Nanobody design against a CP12 domain-containing protein

The target was a CP12 domain-containing protein from Cyanobacteriota: MGWFSKPKIENELGQYLPDSDAQPCTESEEIGARNRSQAQKKCEKTAEEYGGTDAQVSPTDRAGRWDCKFKVWR

The starting nanobody, numbered sequentially along its chain, was: QVQLVESGGGLVQAGGSLRLSCAASGYTDGLSSMGWYRQAPGKERELVAGIYLKPGKTYYADSVKGRFTISRDNAKNTVYLQMNSLKPEDTAVYYCAAGENGYYFYRYWGQGTQVTVSS

In silico complex, binder last:
């Protein structure tokens, strides 16, 4: 019975890729930061709290407010 | 390592309620999420609900939104699934699952608890 033992696939960093039971999703949070560099660092830390990867920021219409988007598998 | 233990499953009539619990033990500091999947006979396992442990954000399958609520105990590594307005199609084995930083999948799984909803 192999439904719990599907083959695992690793990326170049040794991380296991999602199997067929987990789906990629985009999560997002609005964060505050003085500039893009600080926003990116804060977004990366935010993504880690979700267990996510590929954190990317984009500006909003309001100065100092950024859209932080990242990927999770659920 | 992490161990997940489910409880609270059983037999209930349609329209009824059950509360599932999942206690995590072991090296839990690296867990990022906990949640519930279910599998009915002859069907693929599907997501039901989950919670990201640090930010506290929850997510639900469309089929259970408004009827099921996931929550956690702040003092414990325990999550709960309150299932209200149960329907026969909710009948399945419910599995607790936990995700860990550095992994793109739910790394830890419980053994499952049967939920049976009769008309």
């Amino acid at each position: 019975m192999g439904w719990f033992s599907k083959p695992k696939i690793e990326n170049e960093l040794g991380q296991y890729l999602p199997d067929s039971d987990a789906q990629p999703c985009t999560e997002s949070e609005e964060i505050g930061a003085r500039n893009r560099s600080q926003a990116q660092k804060k977004c990366e830390k935010t993504a880690e709290e979700y267990g996510g990867t590929d954190a990317q920021v984009s500006p909003t219409d309001r100065a100092g407010r950024w859209d932080c988007k990242f990927k999770v598998w659920r | 390592q992490v161990q997940l233990v489910e409880s609270g499953g059983g037999l209930v009539q349609a329209g009824g309620s059950l509360r599932l619990s999942c206690a995590a033990s072991g090296y839990t500091d690296g867990l990022s999420s906990m949640g519930w999947y279910r599998q009915a006979p002859g069907k693929e396992r599907e997501l039901v609900a989950g919670i990201y442990l640090k930010p506290g954000k929850t997510y639900y399958a469309d089929s259970v939104k408004g009827r099921f609520t996931i929550s956690r105990d702040n003092a414990k590594n325990t999550v709960y699934l309150q299932m209200n307005s149960l329907k026969p199609e909710d009948t399945a084995v419910y599995y607790c699952a936990a995700g860990e930083n550095g992994y793109y999948f739910y790394r830890y799984w419980g053994q499952g608890t049967q939920v049976t909803v009769s008309s």

All structures and binding effects here were predicted by evaluating computer-generated interfaces, and none was measured.

The first trial made Tyr104Thr and Tyr108Ser in the nanobody's CDR3. As far as predicted binding went, the pair was beneficial, and it became the working design. Tyr104 had rested against the target's Thr53 and Trp73, whereas threonine only grazed Trp73, and position 108 had no lasting contact in either form. These contacts did not explain the gain, though the smaller side chains may have allowed the accompanying shift in pose.

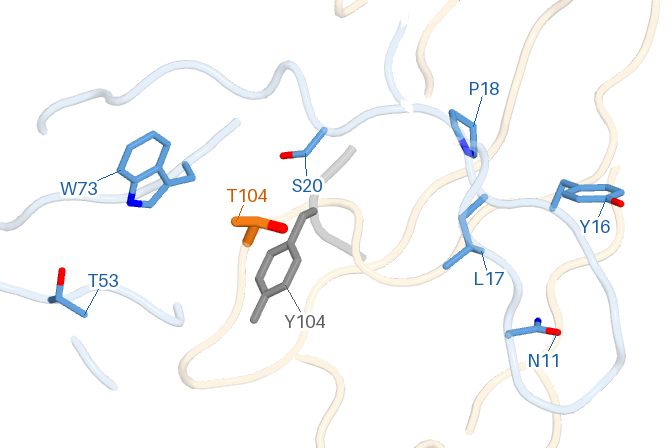
Tyr104Thr near target Thr53 and Trp73, with the old side chain gray, the new one orange and target residues blue. Here and below, any dashes link polar atoms that lie close in one sampled model; the text counts only contacts that most of the models share.

Per the model, Tyr52Ile and Lys57Tyr in CDR2 probably lowered affinity greatly, and they were dropped. Tyr52 had nestled against the target's Glu27, Tyr50 and Val72 and hydrogen-bonded to its Arg74, while Lys57 had formed a salt bridge with Glu27 and lain along Tyr50. The variant could not be placed reliably, plausibly because both the hydroxyl and the positive charge were gone.

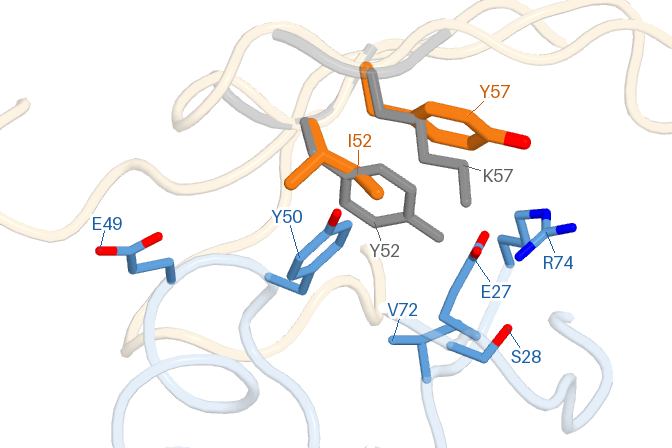
Tyr52Ile and Lys57Tyr laid onto the earlier pose, near target Glu27, Tyr50, Val72 and Arg74.

With Tyr52Thr and Lys57Arg, affinity was expected to fall sharply, so the working design stood. Again no dependable pose emerged. Arginine preserved the charge facing the target's Glu27, but threonine was probably too short to fill the ring's place or bring its hydroxyl to the target's Arg74.

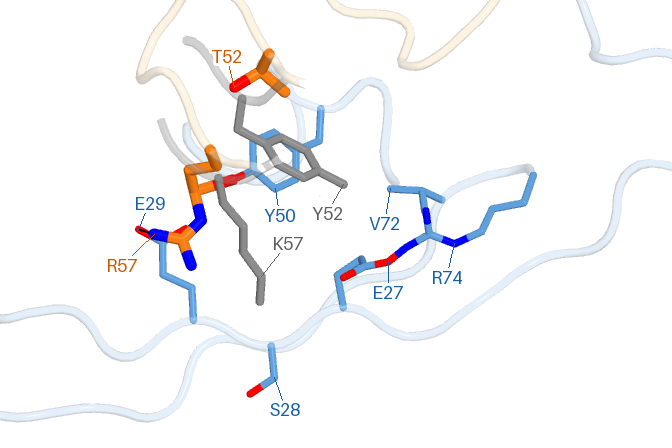
Tyr52Thr and Lys57Arg with target Glu27, Tyr50, Val72 and Arg74.

For predicted binding, Ser33His in CDR1 with Tyr106Arg in CDR3 was beneficial, and both were kept. Histidine brushed the target's Tyr50 and Trp73, which serine had not done. Tyr106 had skimmed the target's Asp19 and Ala22, and arginine skimmed only Asp19. The gain may have come indirectly through a shifted pose, in which the nanobody's Tyr52 hydrogen-bonded to target Glu27 and its Arg107 met target Ala22 and formed a salt bridge with Asp21.

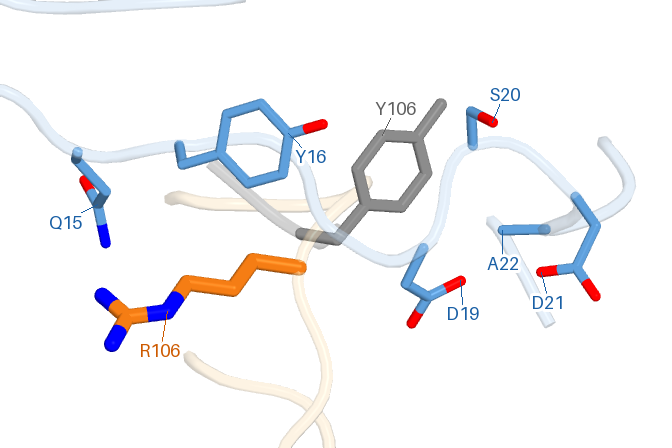
Tyr106Arg beside target Asp19, Asp21 and Ala22.

According to the model, Asp29Ser in CDR1 and Pro55Val in CDR2 probably boosted affinity, and they joined the working design. Position 29 made no sustained contact before or after. Pro55 had touched the target's Glu49 and Tyr50, while valine touched only Tyr50. The contacts left the improvement unexplained, although removing a negative charge near an acidic surface or freeing the loop from proline might have helped.

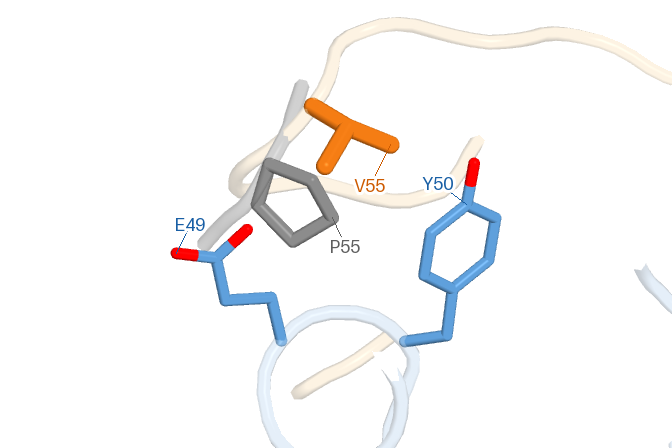
Pro55Val next to target Glu49 and Tyr50.

Given Ser32His in CDR1 and Tyr59Phe in CDR2, affinity was predicted to decrease, and neither was retained. Ser32 had only skirted the target's Glu49, Tyr50 and Gly51. Histidine pressed against the last two and hydrogen-bonded to the Tyr50 backbone, while Phe59 kept tyrosine's contact with target Arg74. However, the pose moved and the nanobody's Tyr52 lost target Val72, which may have outweighed the new bond.

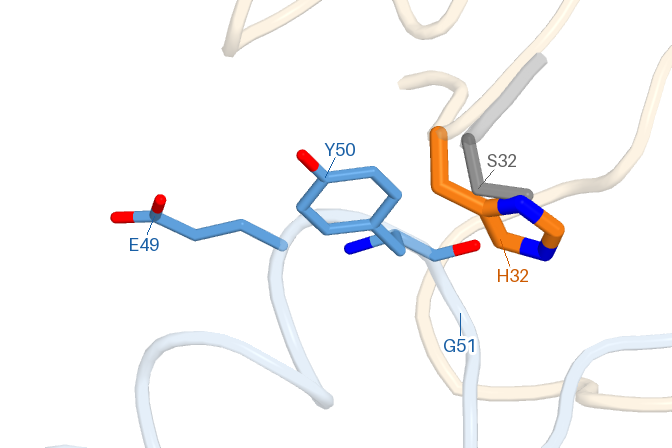
Ser32His alongside target Glu49, Tyr50 and Gly51.

In terms of modelled binding, Tyr52Arg with Arg106Phe was highly detrimental and was discarded. The model found no trustworthy placement. Arg106 had no regular contact to lose, so suspicion fell on Tyr52, by then hydrogen-bonded to both Glu27 and Arg74 of the target. An arginine there could suit the glutamate but would probably repel Arg74.

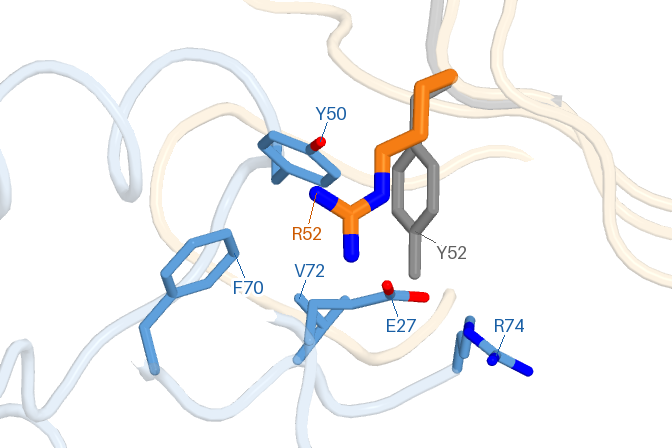
Tyr52Arg laid onto the earlier pose, among target Glu27, Tyr50, Val72 and Arg74.

The model suggested that His33Glu and Lys57Arg cut affinity severely, and the working design was unchanged. The variant's pose was uncertain. His33 had been leaning on the target's Arg74, and Lys57 pairing with its Glu27. The new charges looked complementary, but glutamate lacked the ring and arginine had a bulkier tip, so shape may have been the problem.

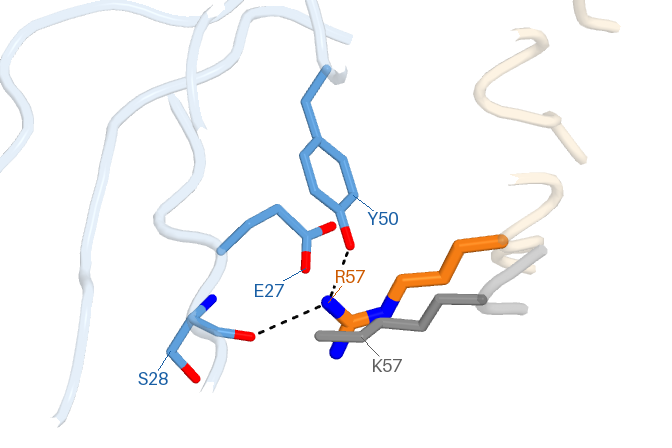
Lys57Arg with target Glu27, Ser28 and Tyr50.

After Tyr52Asn and Thr104Val, affinity was expected to drop steeply, and the pair was set aside. No convincing complex formed in the model. Valine was close in size to Thr104, which now sat against the target's Trp73. Asparagine seemed the likelier cause, since it could hydrogen-bond but hardly span the target's Glu27, Tyr50, Val72 and Arg74 as tyrosine had.

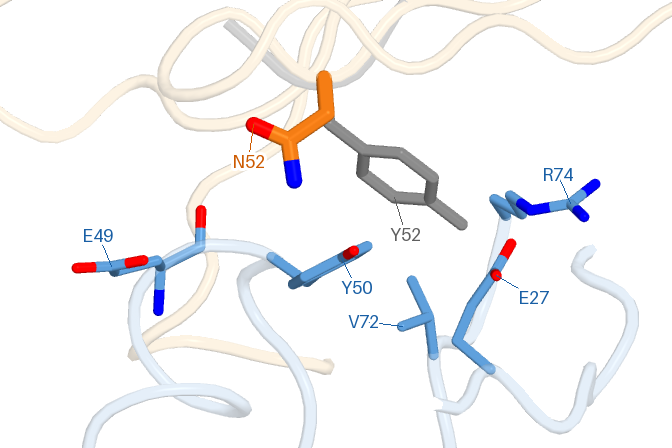
Tyr52Asn laid onto the earlier pose, near target Glu27, Tyr50, Val72 and Arg74.

As far as computed binding went, His33Tyr with Arg107Glu was strongly detrimental and was not kept. Tyrosine preserved the contact with target Arg74. Arg107 in CDR3 had formed salt bridges with the target's Asp19 and Asp21, whereas glutamate put a negative charge against Asp19 and close to Asp21, so repulsion was a likely cause. The pose also shifted, with the nanobody's Val55 gaining target Glu49 and its Tyr52 losing Val72.

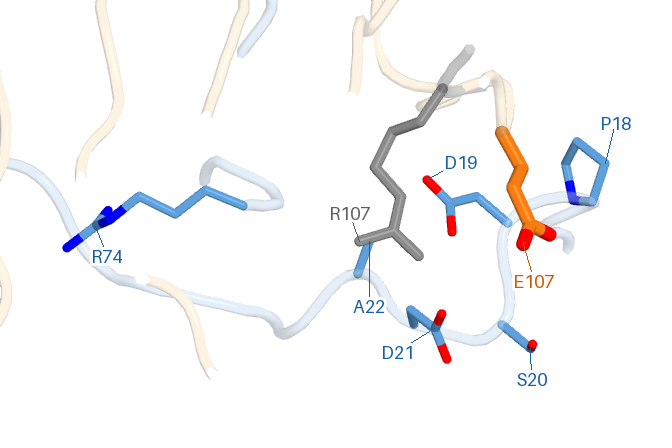
Arg107Glu by target Asp19, Asp21 and Ala22.

Per the model, Tyr59Lys and Arg106Leu probably weakened binding considerably, and both were left behind. The variant had no reliable pose. Tyr59 had lain against the target's Arg74, where lysine would replace a ring with a like charge. Arg106 had no stable partner, though its charge might have helped at a distance.

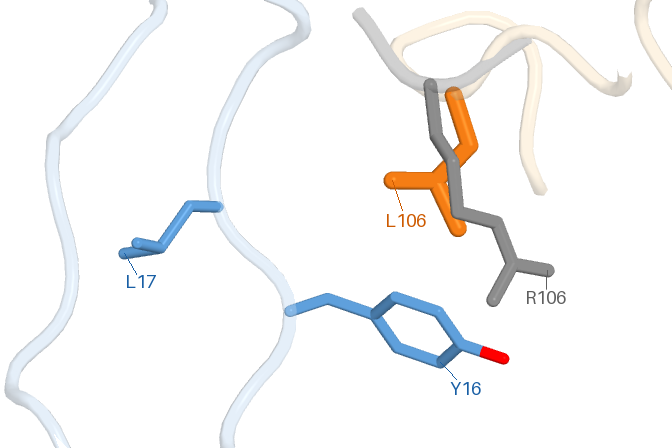
Arg106Leu laid onto the earlier pose, near target Tyr16 and Leu17.

With Tyr52Phe and Val55Lys, affinity was predicted to decrease, so the working design remained. Phenylalanine held on to the target's Glu27, Tyr50 and Val72 but lost both hydrogen bonds and the contact with Arg74. Lys55 stayed against target Tyr50 and added salt bridges to Glu29 and Glu49, while the nanobody's Arg107 fitted less snugly against target Asp19. The new salt bridges apparently did not make up for these losses.

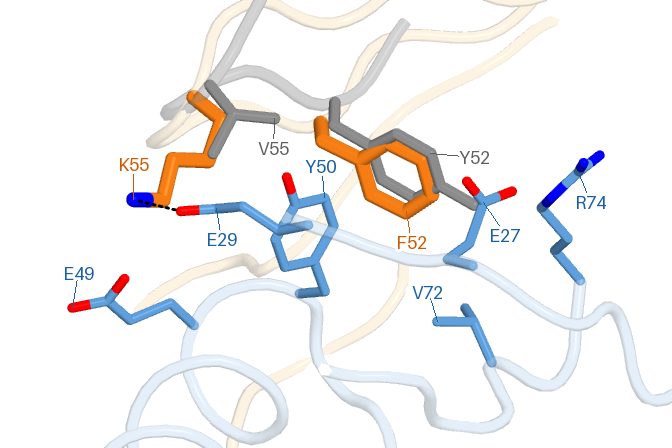
Tyr52Phe and Val55Lys among target Glu27, Glu29, Glu49, Tyr50, Val72 and Arg74.

For modelled binding, Ser32Arg with Tyr59Asp was very detrimental and was rejected. Arg32 left the target's Glu49 to Gly51 stretch and hydrogen-bonded to its Trp73 backbone, and Asp59 traded ring contact with target Arg74 for a salt bridge. CDR3 gained backbone bonds to target Asp21 and Ala22, but its Arg107 lost Asp19 entirely. That loss and the missing ring may have cost more than the new polar contacts returned.

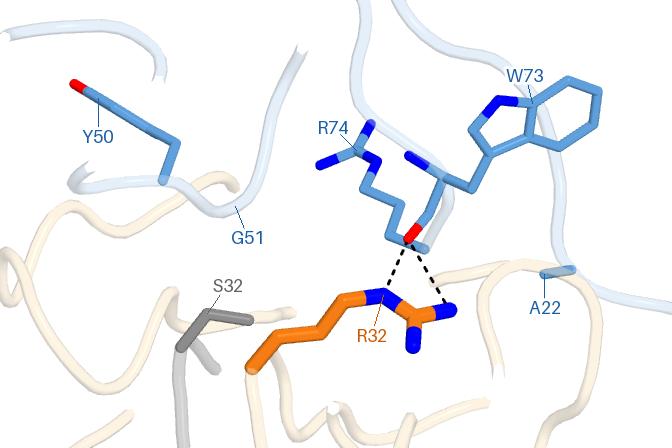
Ser32Arg with target Tyr50, Gly51, Trp73 and Arg74.

By the model's estimate, Tyr52His and Tyr59Leu reduced affinity greatly, and they went no further. The variant could not be positioned with confidence. Both tyrosines had touched the target's Arg74, and the shorter histidine and nonaromatic leucine were probably poor partners for its flat, charged end.

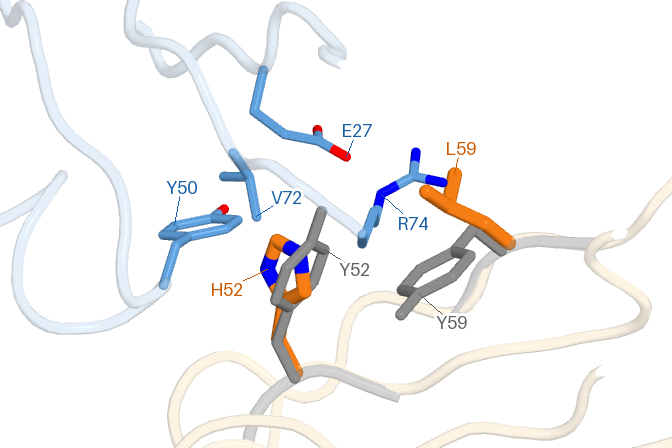
Tyr52His and Tyr59Leu laid onto the earlier pose, near target Glu27, Tyr50, Val72 and Arg74.

Following His33Leu and Arg106Lys, affinity was expected to decline, and the pair was dropped. Leucine gave up histidine's contact with target Arg74 and merely grazed Trp73, while Lys106 made a faint new contact with target Glu10. In the shifted pose, the nanobody's Arg107 bonded to the target's Trp73 backbone and abandoned both aspartate salt bridges, probably an unfavorable exchange.

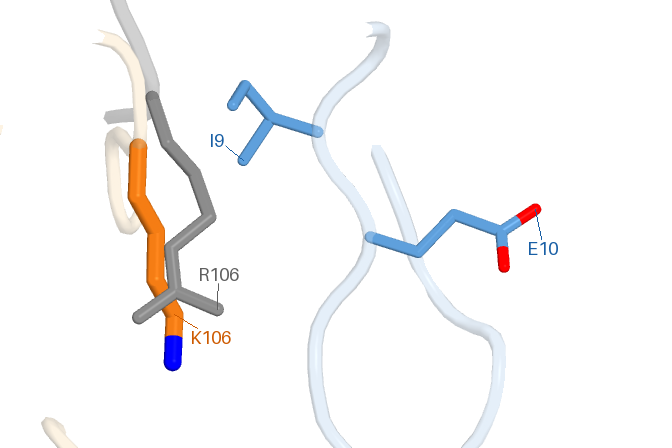
Arg106Lys near target Ile9 and Glu10, with the old binder laid onto the new pose.

As for predicted binding, Arg106Ser with Arg107Asp was severely detrimental and was not adopted. Ser106 brushed the target's Lys8. Asp107 lost the salt bridges and sat near the like-charged target Asp19, making a backbone bond to Ser5 instead. The nanobody moved, picking up target Phe4, Glu49 and Gly51, while its Thr104 left Trp73. Reversing the charge beside the acidic loop again seemed costly.

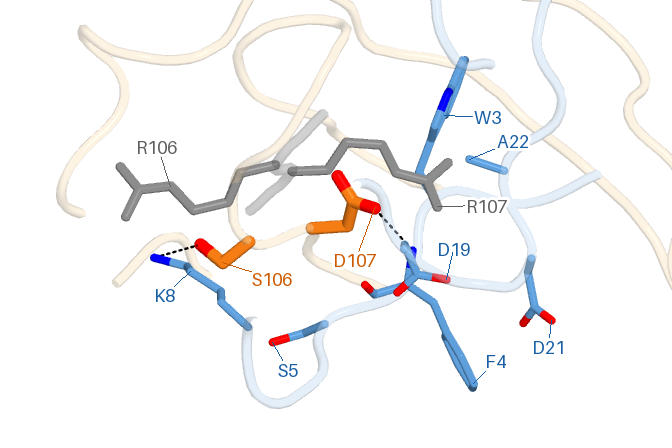
Arg106Ser and Arg107Asp with target Phe4, Ser5, Lys8, Asp19 and Asp21.

The model indicated that Phe105Ile and Arg107Asn probably lowered affinity, so the working design stayed. Phe105 had touched the target's Lys6, Pro7 and Trp73, but neither replacement kept a steady contact. The nanobody's Thr104 also lost target Trp73, although its Trp109 reached Asp21. The decline was milder than with acids at 107, consistent with lost attraction without added repulsion.

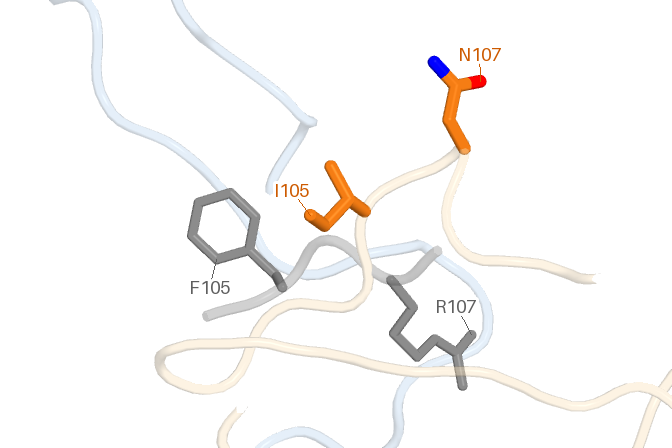
Phe105Ile and Arg107Asn, with the old binder laid onto the new pose and no target residue close enough to draw.

With Leu31Ile in CDR1 and Gly99Tyr in CDR3, affinity was predicted to increase, and both entered the working design. Position 31 stayed out of regular contact. Where glycine had offered no side chain, Tyr99 settled against the target's Trp73 and Arg74, and the nanobody's His33 gained a hydrogen bond to the Trp73 backbone. The added ring was the likelier source of the gain, though it was not tested alone.

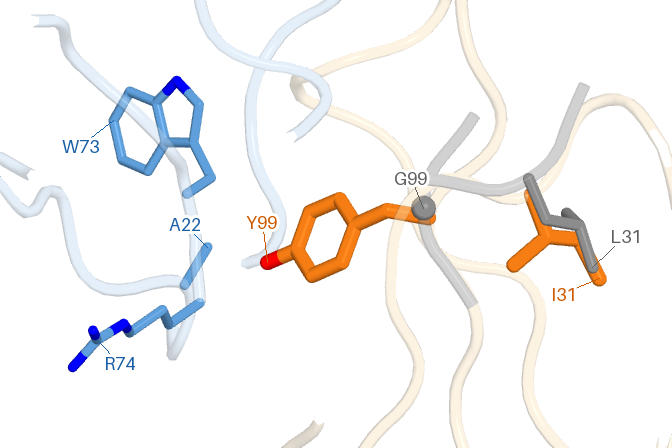
Leu31Ile and Gly99Tyr, with target Ala22, Trp73 and Arg74.

In terms of computed binding, Tyr99Val with Phe105Met was detrimental and was discarded. Valine scarcely reached the target's Trp73 and lost Arg74. Phe105 had by then spanned target Tyr16, Pro18 and Trp73, of which methionine kept only Trp73. A new bond from the nanobody's Arg107 to the target's Arg74 backbone apparently could not replace the two rings.

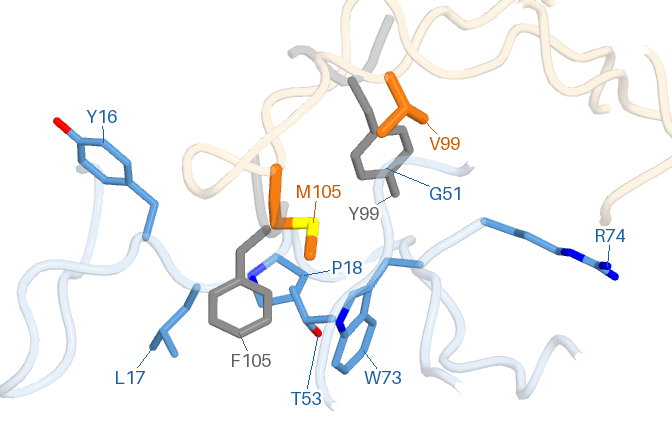
Tyr99Val and Phe105Met near target Tyr16, Pro18, Trp73 and Arg74.

The best design overall came from the Leu31Ile and Gly99Tyr trial and also carried Asp29Ser, Ser33His, Pro55Val, Tyr104Thr, Tyr106Arg and Tyr108Ser. It was predicted to bind far better than the start, with moderate confidence in its interface. Its sequence was: QVQLVESGGGLVQAGGSLRLSCAASGYTSGISHMGWYRQAPGKERELVAGIYLKVGKTYYADSVKGRFTISRDNAKNTVYLQMNSLKPEDTAVYYCAAYENGYTFRRSWGQGTQVTVSS

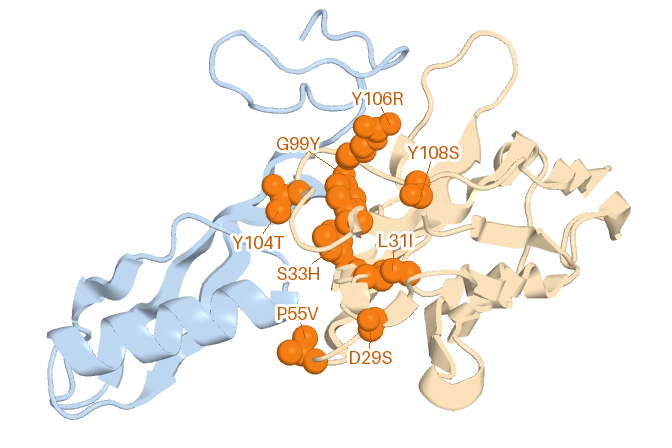
The final complex, with the target pale blue, the nanobody pale orange and side chains differing from the start as orange spheres.

Changes always came in pairs, so preferences at single positions remained inferences. The predictions favored rings around the target's Trp73 and Arg74, supplied by the nanobody's His33, Tyr59, Tyr99, Phe105 and framework Tyr37. Above all they favored Tyr52, whose ring met target Tyr50 and Val72 while it hydrogen-bonded to Glu27 and Arg74. Nearby, the nanobody's Val55 and Lys57 covered target Tyr50, and its Tyr103 and Phe105 covered target Tyr16.

The target's acidic residues appeared to want positive partners: the nanobody's Lys57 for Glu27, Arg107 for Asp19 and Asp21, and framework Arg45 for Asp21. The predictions argued against replacing Tyr52, putting an acid at 107, removing the rings at 59, 99 or 105, and enlarging Ser32. New hydrogen bonds or salt bridges were generally not favored when they came at the expense of these contacts.